User: The target is a DUF433 domain-containing protein from Planctomycetota, possibly just one domain of it, and the binder is a nanobody.

Target sequence: MTERITSDPQVCGGEPCIKGTRIPIRIILSHIAAGKDCATIVKQLPRIQKKDIIACLEYAAYLATEKSVL

Starting nanobody: QVQLQESGGGLVQAGGSLRLSCKASGIISSIILMTWYRQAPGKERELVALIYKGFPPHTVDSVKGRFTISRDNVQNTVYLEMNNLKPEDTAVYYCNALDIRSRLSYWGQGTQVTVSS

Here is the predicted structure of the unmutated complex.
């Protein structure tokens, strides 16, 4: 599912973003952390699809394998 | 602190079914992402399924249609229902809880699933 997320040094300073957008996954994760559901996020970020939000959750899960991220 | 305990693993024949449980205890926030991973011998740990409140449950393509993740909010338990098991599903299965806000995560000890042909 990393196909939907890209890290390009020329886009958002290399921060992971939703492919085809300039929206960092950090922004999407902050919406999730604020308690917003999938439908609300899509309405507030209309360039984002439900599959993109799931990809952000997969990315967050992937990072959970790194204990020292704290 | 969140503490996780997996259970339900075992030996099963190909085509069989198992239901794994992951019981979470301690301080559990509503922003916790619950995930199942698996790790076969000699391979890297891989994502299997995830569930987060307010979002549809998700399984990766390799197990889609065979595995289902679900949650019991009363018992703070996440389940992985595994059907039509194949020898390639043989692995140690791990439960993980990730606090999306703090990025802190917690791992269970793992439960062995062995699928014989």
């Amino acid at each position: 599912m990393t196909e939907r997320i890209t890290s390009d040094p020329q886009v958002c300073g290399g921060e992971p973003c939703i492919k085809g957008t300039r929206i960092p996954i950090r922004i999407i994760l902050s919406h999730i952390a604020a308690g917003k559901d999938c439908a609300t996020i899509v309405k507030q970020l209309p360039r984002i699809q439900k599959k993109d939000i799931i990809a952000c959750l997969e990315y967050a899960a992937y990072l959970a394998t790194e204990k020292s991220v704290l | 602190q969140v503490q996780l305990q997996e259970s339900g693993g075992g030996l099963v024949q190909a085509g069989g079914s198992l239901r794994l449980s992951c019981k979470a205890s301690g301080i559990i926030s509503s922003i916790i992402l619950m995930t199942w991973y698996r790790q076969a011998p000699g391979k890297e740990r891989e994502l299997v399924a995830l569930i987060y409140k307010g979002f549809p449950p998700h399984t990766v393509d390799s197990v889609k249609g065979r595995f289902t993740i679900s949650r019991d909010n009363v018992q703070n338990t996440v389940y992985l229902e595994m059907n039509n098991l194949k020898p390639e599903d043989t692995a140690v299965y791990y439960c993980n809880a990730l606090d999306i806000r703090s990025r802190l995560s917690y791992w269970g000890q793992g439960t062995q699933v062995t699928v014989s042909s």

What is the site like?

Reply: It is mostly helical, with hydrophobic target residues such as I32, I53, I54 and L57, the small A60, A61 and A64, and the charged E58. Numbering is sequential along each chain, with no antibody scheme.

The nanobody's CDR2 covers the target's I32, C38 and the stretch from I53 to E58. CDR1 meets the target's L57 and A61, CDR3 its A60 and A64, and the framework contributes too, with binder Y37 hydrogen-bonding to the backbone of target A61. Every structure here, and every gain, loss or tie, is computed rather than measured.

User: What does P57T/L98Q/I100M do to the starting design?

Reply: It is predicted to boost binding and becomes the best design so far. In CDR3, Q98 still lies against target A60 and gives up A64, but its amide adds a hydrogen bond to the A60 backbone, which leucine's side chain cannot make. Flexible M100 settles against target I32 and A60, where isoleucine only grazed the surface. CDR2 position 57 has no lasting contact either way. The CDR3 changes are plausible contributors, but none is isolated.

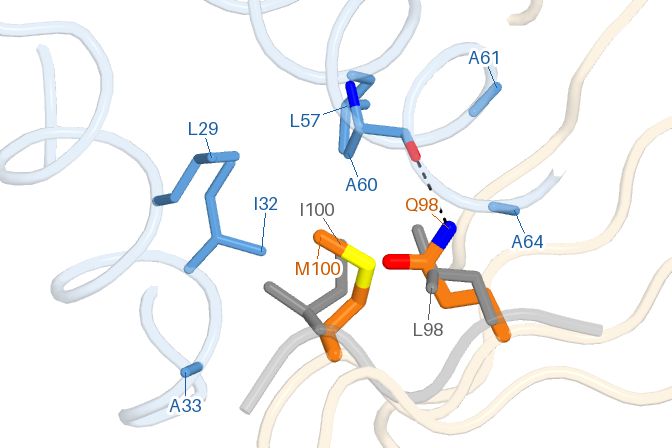
I100M and L98Q near target I32, A60 and A64, with old side chains gray, new ones orange and target residues blue. Dashes in these pictures mark polar contacts in a single prediction; some don't hold up in repeat predictions, and the text doesn't count them.

User: What about I31T/L33A/F55I on top of that?

Reply: Predicted affinity decreases sharply, and the binder can no longer be placed reliably. In CDR1, I31 only skimmed the target, while L33 rested on target A61. In CDR2, F55 spanned target I32, D37, C38, I41, I53 and L57. Shrinking two hydrophobic contact residues at once may be too costly, though the blame cannot be divided.

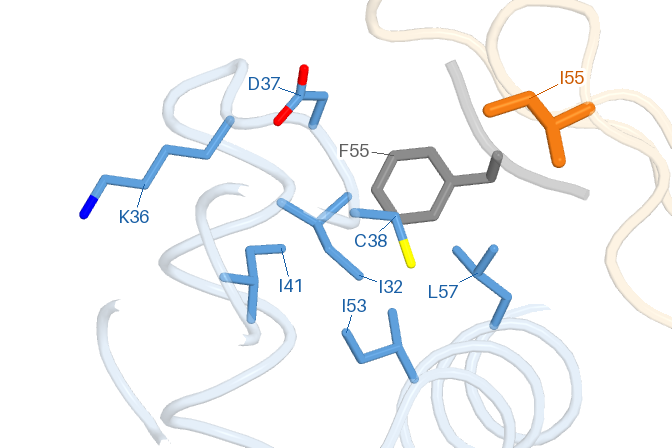
F55I laid onto the earlier design's pose, near target I32, C38, I53 and L57.

User: And P56I?

Reply: The modelled interaction gets weaker. This CDR2 proline lay against target I54, whereas isoleucine touches C38. Its neighbor, binder F55, loses target I41, I53 and L57, and a hydrogen bond gained between binder H58 and target E58 does not compensate. Proline's rigid ring may shape the loop so that residue 55 sits well.

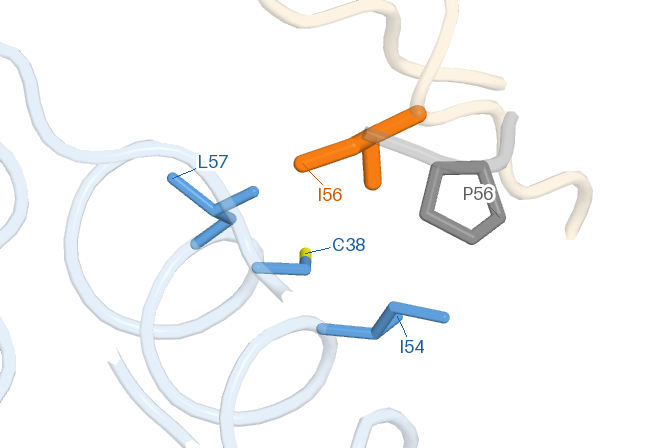
P56I beside target C38, I54 and L57.

User: How does S105N fare?

Reply: It is level with the best design so far by the score, so it is not kept. The larger asparagine in CDR3 rests on target A64, which serine hardly reached, while binder L33 loses target A61. The two shifts may cancel.

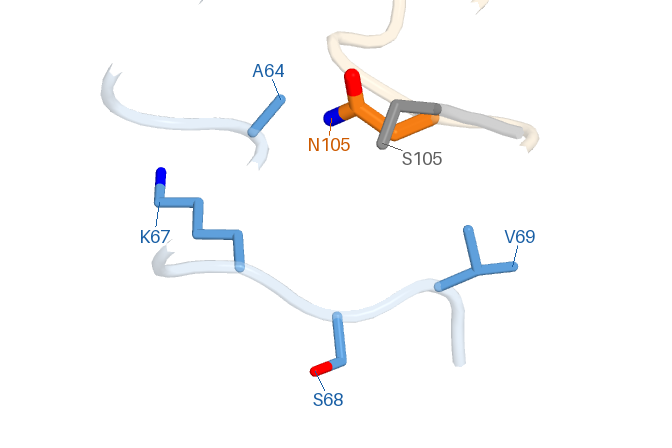
S105N near target A64, K67, S68 and V69.

User: What happens with F55S/N96H/S105N?

Reply: This variant is predicted to diminish binding. Small, polar S55 holds none of phenylalanine's contacts. In CDR3, H96 gains a firmer contact with target A64, while N105 only brushes it. Binder L33 and L47 also lose target A61 and E58, respectively. Uncovering the hydrophobic patch under residue 55 is the likeliest cost, though that mutation is not tested alone.

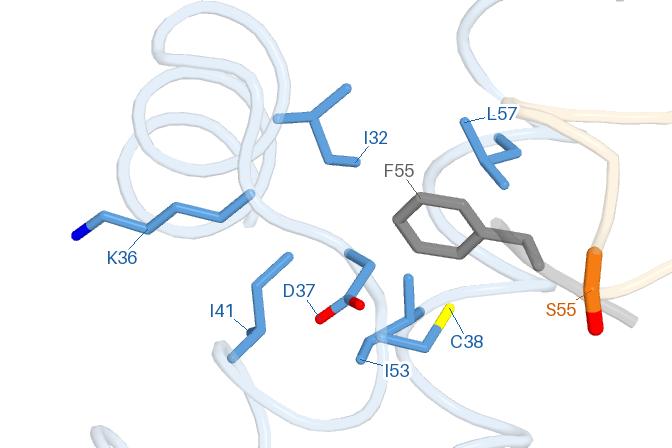
F55S near target I32, C38, I53 and L57.

User: What does L33P do?

Reply: It is far inferior by the score, with no dependable binding pose. The CDR1 leucine touched target A61, but other variants lose that contact at little cost. Proline restricts the backbone and lacks its amide hydrogen, so it probably distorts the nanobody's own structure here.

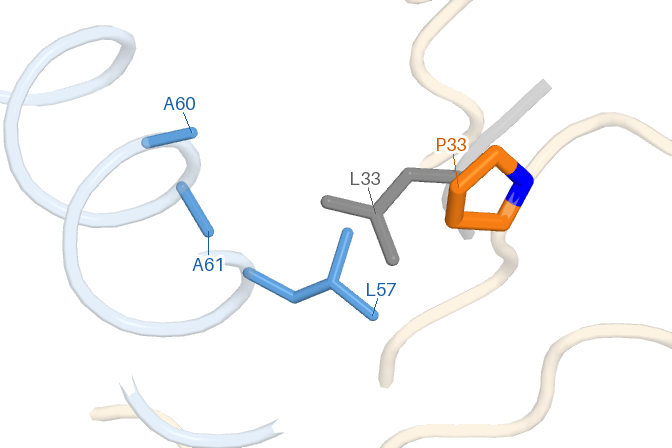
L33P near target L57, A60 and A61.

User: And P56V/N96S?

Reply: Predicted affinity decreases. Like isoleucine, V56 trades target I54 for C38, and binder F55 again loses contacts, this time target D37, C38 and I41. S96 gives up a faint touch on target A64. A new hydrogen bond from binder K53 to the backbone of target G35 is not enough. The resemblance to P56I suggests that losing proline is the problem.

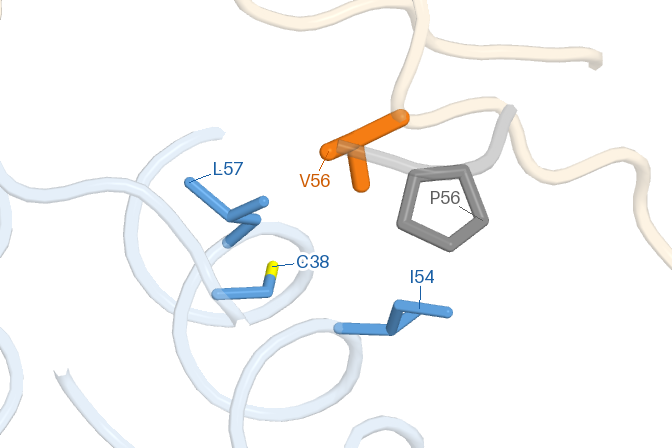
P56V beside target C38, I54 and L57.

User: How about T35L?

Reply: The modelled interaction becomes weaker. Leucine at this CDR1 position presses on target A61, which threonine just grazed, but binder L33 and Y37 both lose their packing against that alanine. The larger residue seems to crowd out its neighbors, even though binder H58 gains a hydrogen bond to target E58.

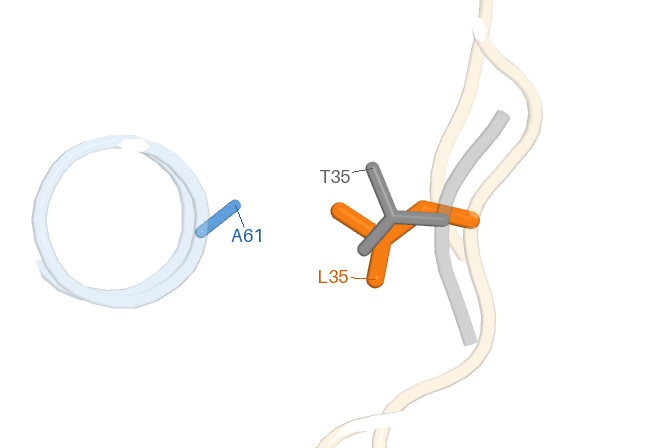
T35L beside target A61.

User: What does L50F bring?

Reply: Predicted affinity is essentially unchanged. The CDR2 phenylalanine keeps leucine's contacts with target L57 and E58 and adds I54. There appears to be room for a ring, but the extra contact brings no evident benefit, and L50 stays.

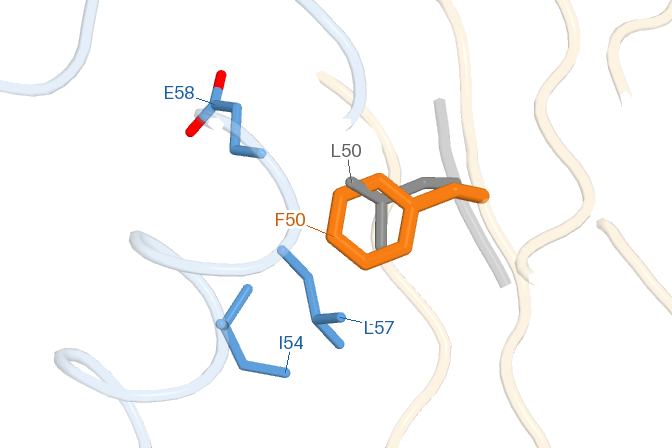
L50F against target I54, L57 and E58.

User: And F55W?

Reply: By the score, it is a tie. Tryptophan covers nearly the same patch, exchanging target I41 for I54, and binder H58 gains a hydrogen bond to target E58. A bigger aromatic evidently fits without helping, so it is not carried forward.

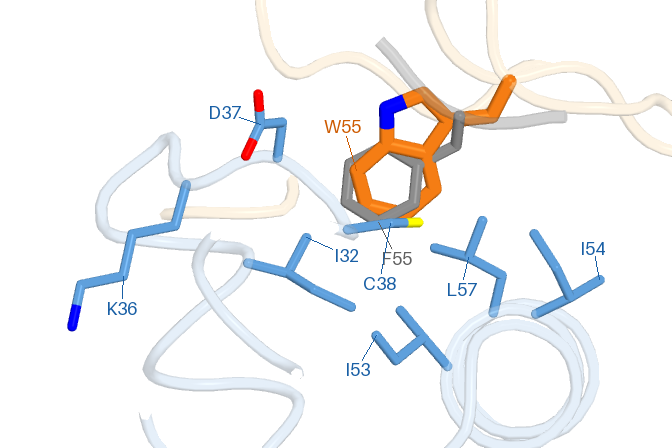
F55W against target I32, C38, I53, I54 and L57.

User: What about K53S/S105N?

Reply: The modelled interaction stays about as strong, and neither mutation is kept. CDR2 position 53 has no persistent target contact as lysine or serine, which may explain its tolerance. N105 again meets target A64 with no clear gain.

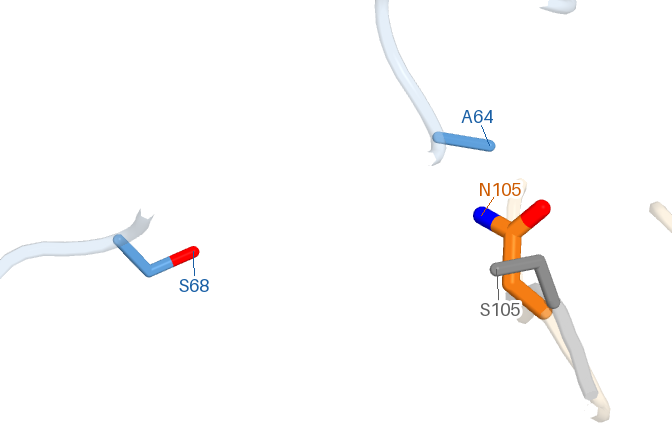
S105N near target A64 and S68.

User: How does N96G compare?

Reply: It is predicted to leave binding much the same. Glycine removes a marginal CDR3 contact with target A64, and binder L47 takes over from L33 in touching target A61. The asparagine seems to contribute little, though nothing is gained by replacing it.

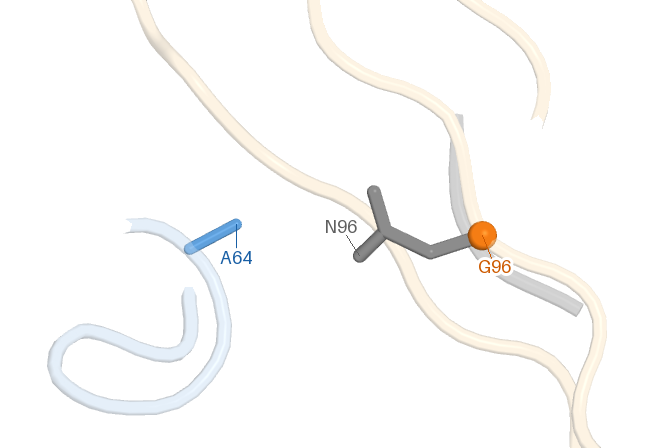
N96G near target A64.

User: What happens with I31A/T57P/M100I?

Reply: Predicted affinity holds roughly steady, so the best design so far stands. Binder A31 rests on target A33, P57 makes no lasting contact, and I100 keeps target I32 while swapping A60 for A33. Two of the first variant's mutations are undone here without evident cost. That hints that Q98 mattered most, although I31A could be masking a loss.

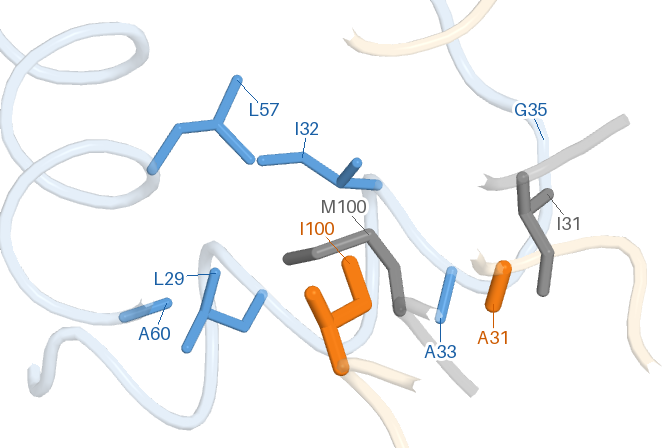
M100I and I31A near target I32, A33, G35 and A60.

User: And L50M/F55N?

Reply: The modelled interaction gets much weaker, and no trustworthy pose emerges. Binder L50 lay against target L57 and E58, and methionine is a fairly conservative replacement. Polar asparagine is a poor match for the hydrophobic patch that F55 covered, making it the stronger suspect, but the two are not separated.

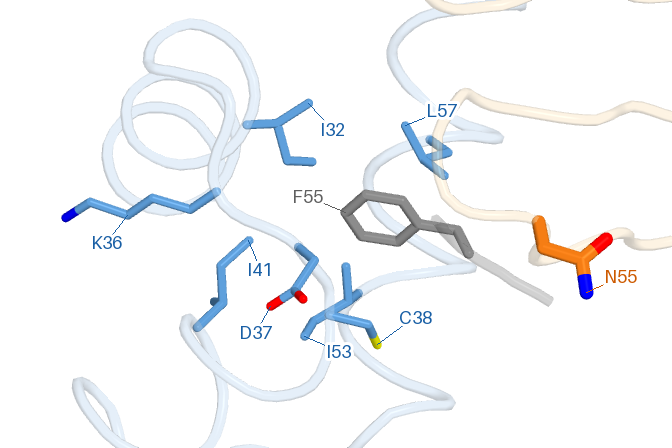
F55N laid onto the earlier design's pose, near target I32, C38, I53 and L57.

User: What does F55L do?

Reply: Predicted affinity increases, making this the best design so far. Leucine keeps target C38 and I53, leaves I32, D37, I41 and L57, and picks up K50 and I54. Around it, the backbone of binder G54 forms a hydrogen bond to target K50, binder Y52 moves from target I32 to C38, and binder M100 reaches target L57. A smaller side chain that is still hydrophobic may let CDR2 settle into a better position.

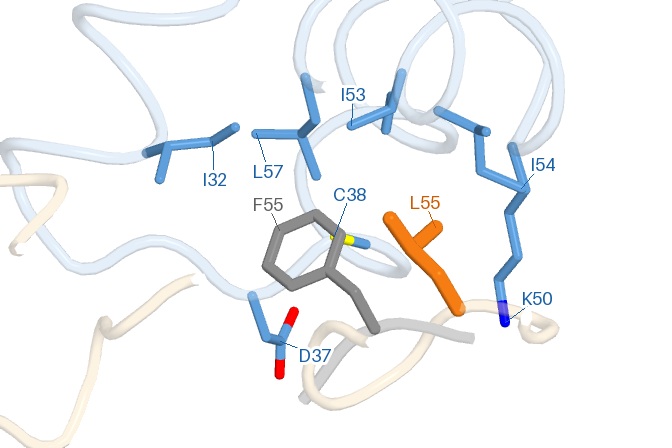
F55L among target C38, K50, I53, I54 and L57.

User: From there, what about Y52A/K53R/R103Q?

Reply: It is predicted to diminish binding greatly. In CDR2, A52 keeps target L57 but loses the tyrosine's contact with C38. R53, and Q103 in CDR3, replace residues that scarcely met the target and make no stable contacts themselves. Binder L55 shifts toward target I32, D37 and L57, and the bond from binder G54 to target K50 disappears. The tyrosine ring may brace this loop, though its removal is not isolated.

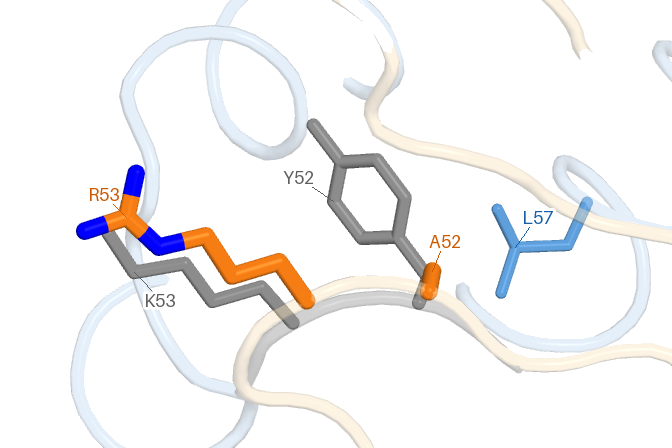
Y52A and K53R near target L57, with the old binder laid onto the new pose.

User: And L55F/M100F?

Reply: The variant is markedly inferior by the score. F55 regains its former contacts, and the bond from binder G54 to target K50 is lost. F100 adds target A33 and A60 to methionine's I32 and L57. Undoing F55L probably explains part of the drop. Both rings also touch target I32 and L57, so they may compete for space despite their broad contacts.

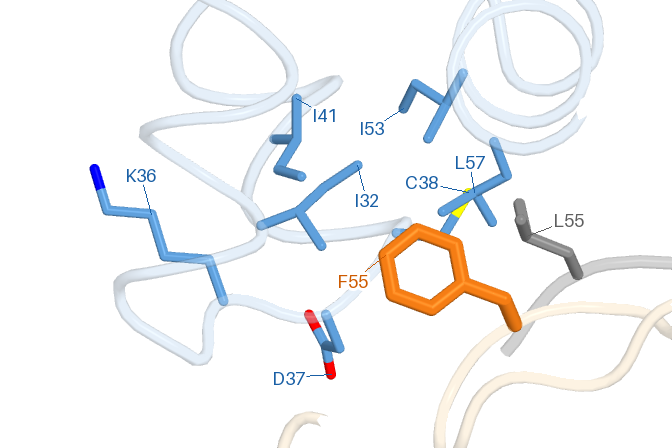
L55F against target I32, C38, I53 and L57.

User: How does I31V/S105N fare?

Reply: The modelled interaction gets stronger, and both mutations are kept. Binder V31 stays at the fringe, grazing target I32 and G35 where isoleucine grazed I32 and A33. N105 rests on target A64, and framework W107 moves from target T65 to A64. S105N alone was neutral in an earlier background, so the gain could come from I31V, the pairing or the presence of L55. The contacts do not settle it.

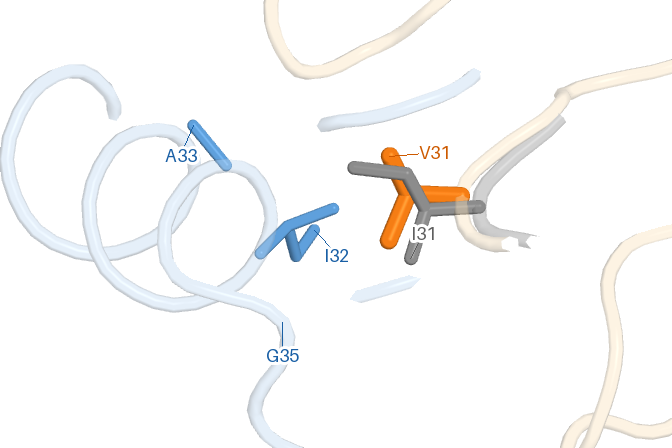
I31V near target I32, A33 and G35.

User: Which design is best overall?

Reply: That one, which carries I31V/F55L/P57T/L98Q/I100M/S105N. It is far superior to the start by the score, and its interface is predicted with confidence.

Final sequence: QVQLQESGGGLVQAGGSLRLSCKASGIISSVILMTWYRQAPGKERELVALIYKGLPTHTVDSVKGRFTISRDNVQNTVYLEMNNLKPEDTAVYYCNAQDMRSRLNYWGQGTQVTVSS

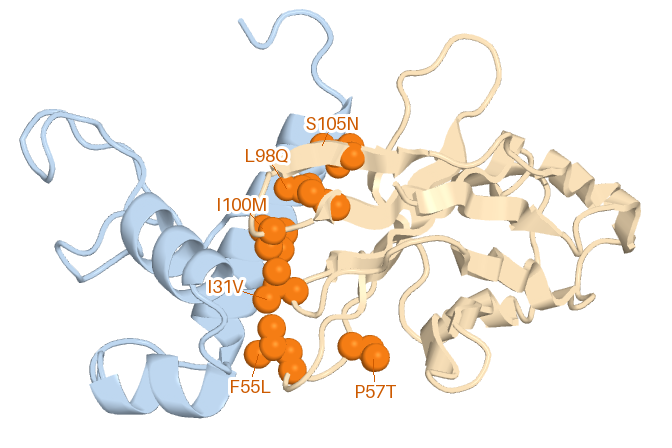
The whole final complex, with the target pale blue, the binder pale orange and side chains that differ from the start as orange spheres.

User: So what does this target want from a binder?

Reply: The predictions favor hydrophobic cover for the target's C38, I53, I54 and L57, supplied mainly by CDR2. On the binder, position 55 does best with leucine and tolerates phenylalanine or tryptophan. Position 56 favors proline, 50 accepts leucine or phenylalanine, and 52 probably needs its ring. L33 and M100 complete the cover of target L57.

The favored design surrounds this with hydrogen bonds: binder G54 to target K50, binder H58 to target E58, and binder Q98 and Y37 to the backbones of target A60 and A61. Binder N105 and W107 lie against target A64.

The predictions argue against proline at binder position 33, leucine's bulk at 35 and β-branched residues at 56. With less certainty, since these came with other mutations, they disfavor small polar residues at 55, alanine at 52 and phenylalanine at both 55 and 100. Extra bulk and extra contacts often bring no predicted gain, and side chains that leave their neighbors well seated tend to do better.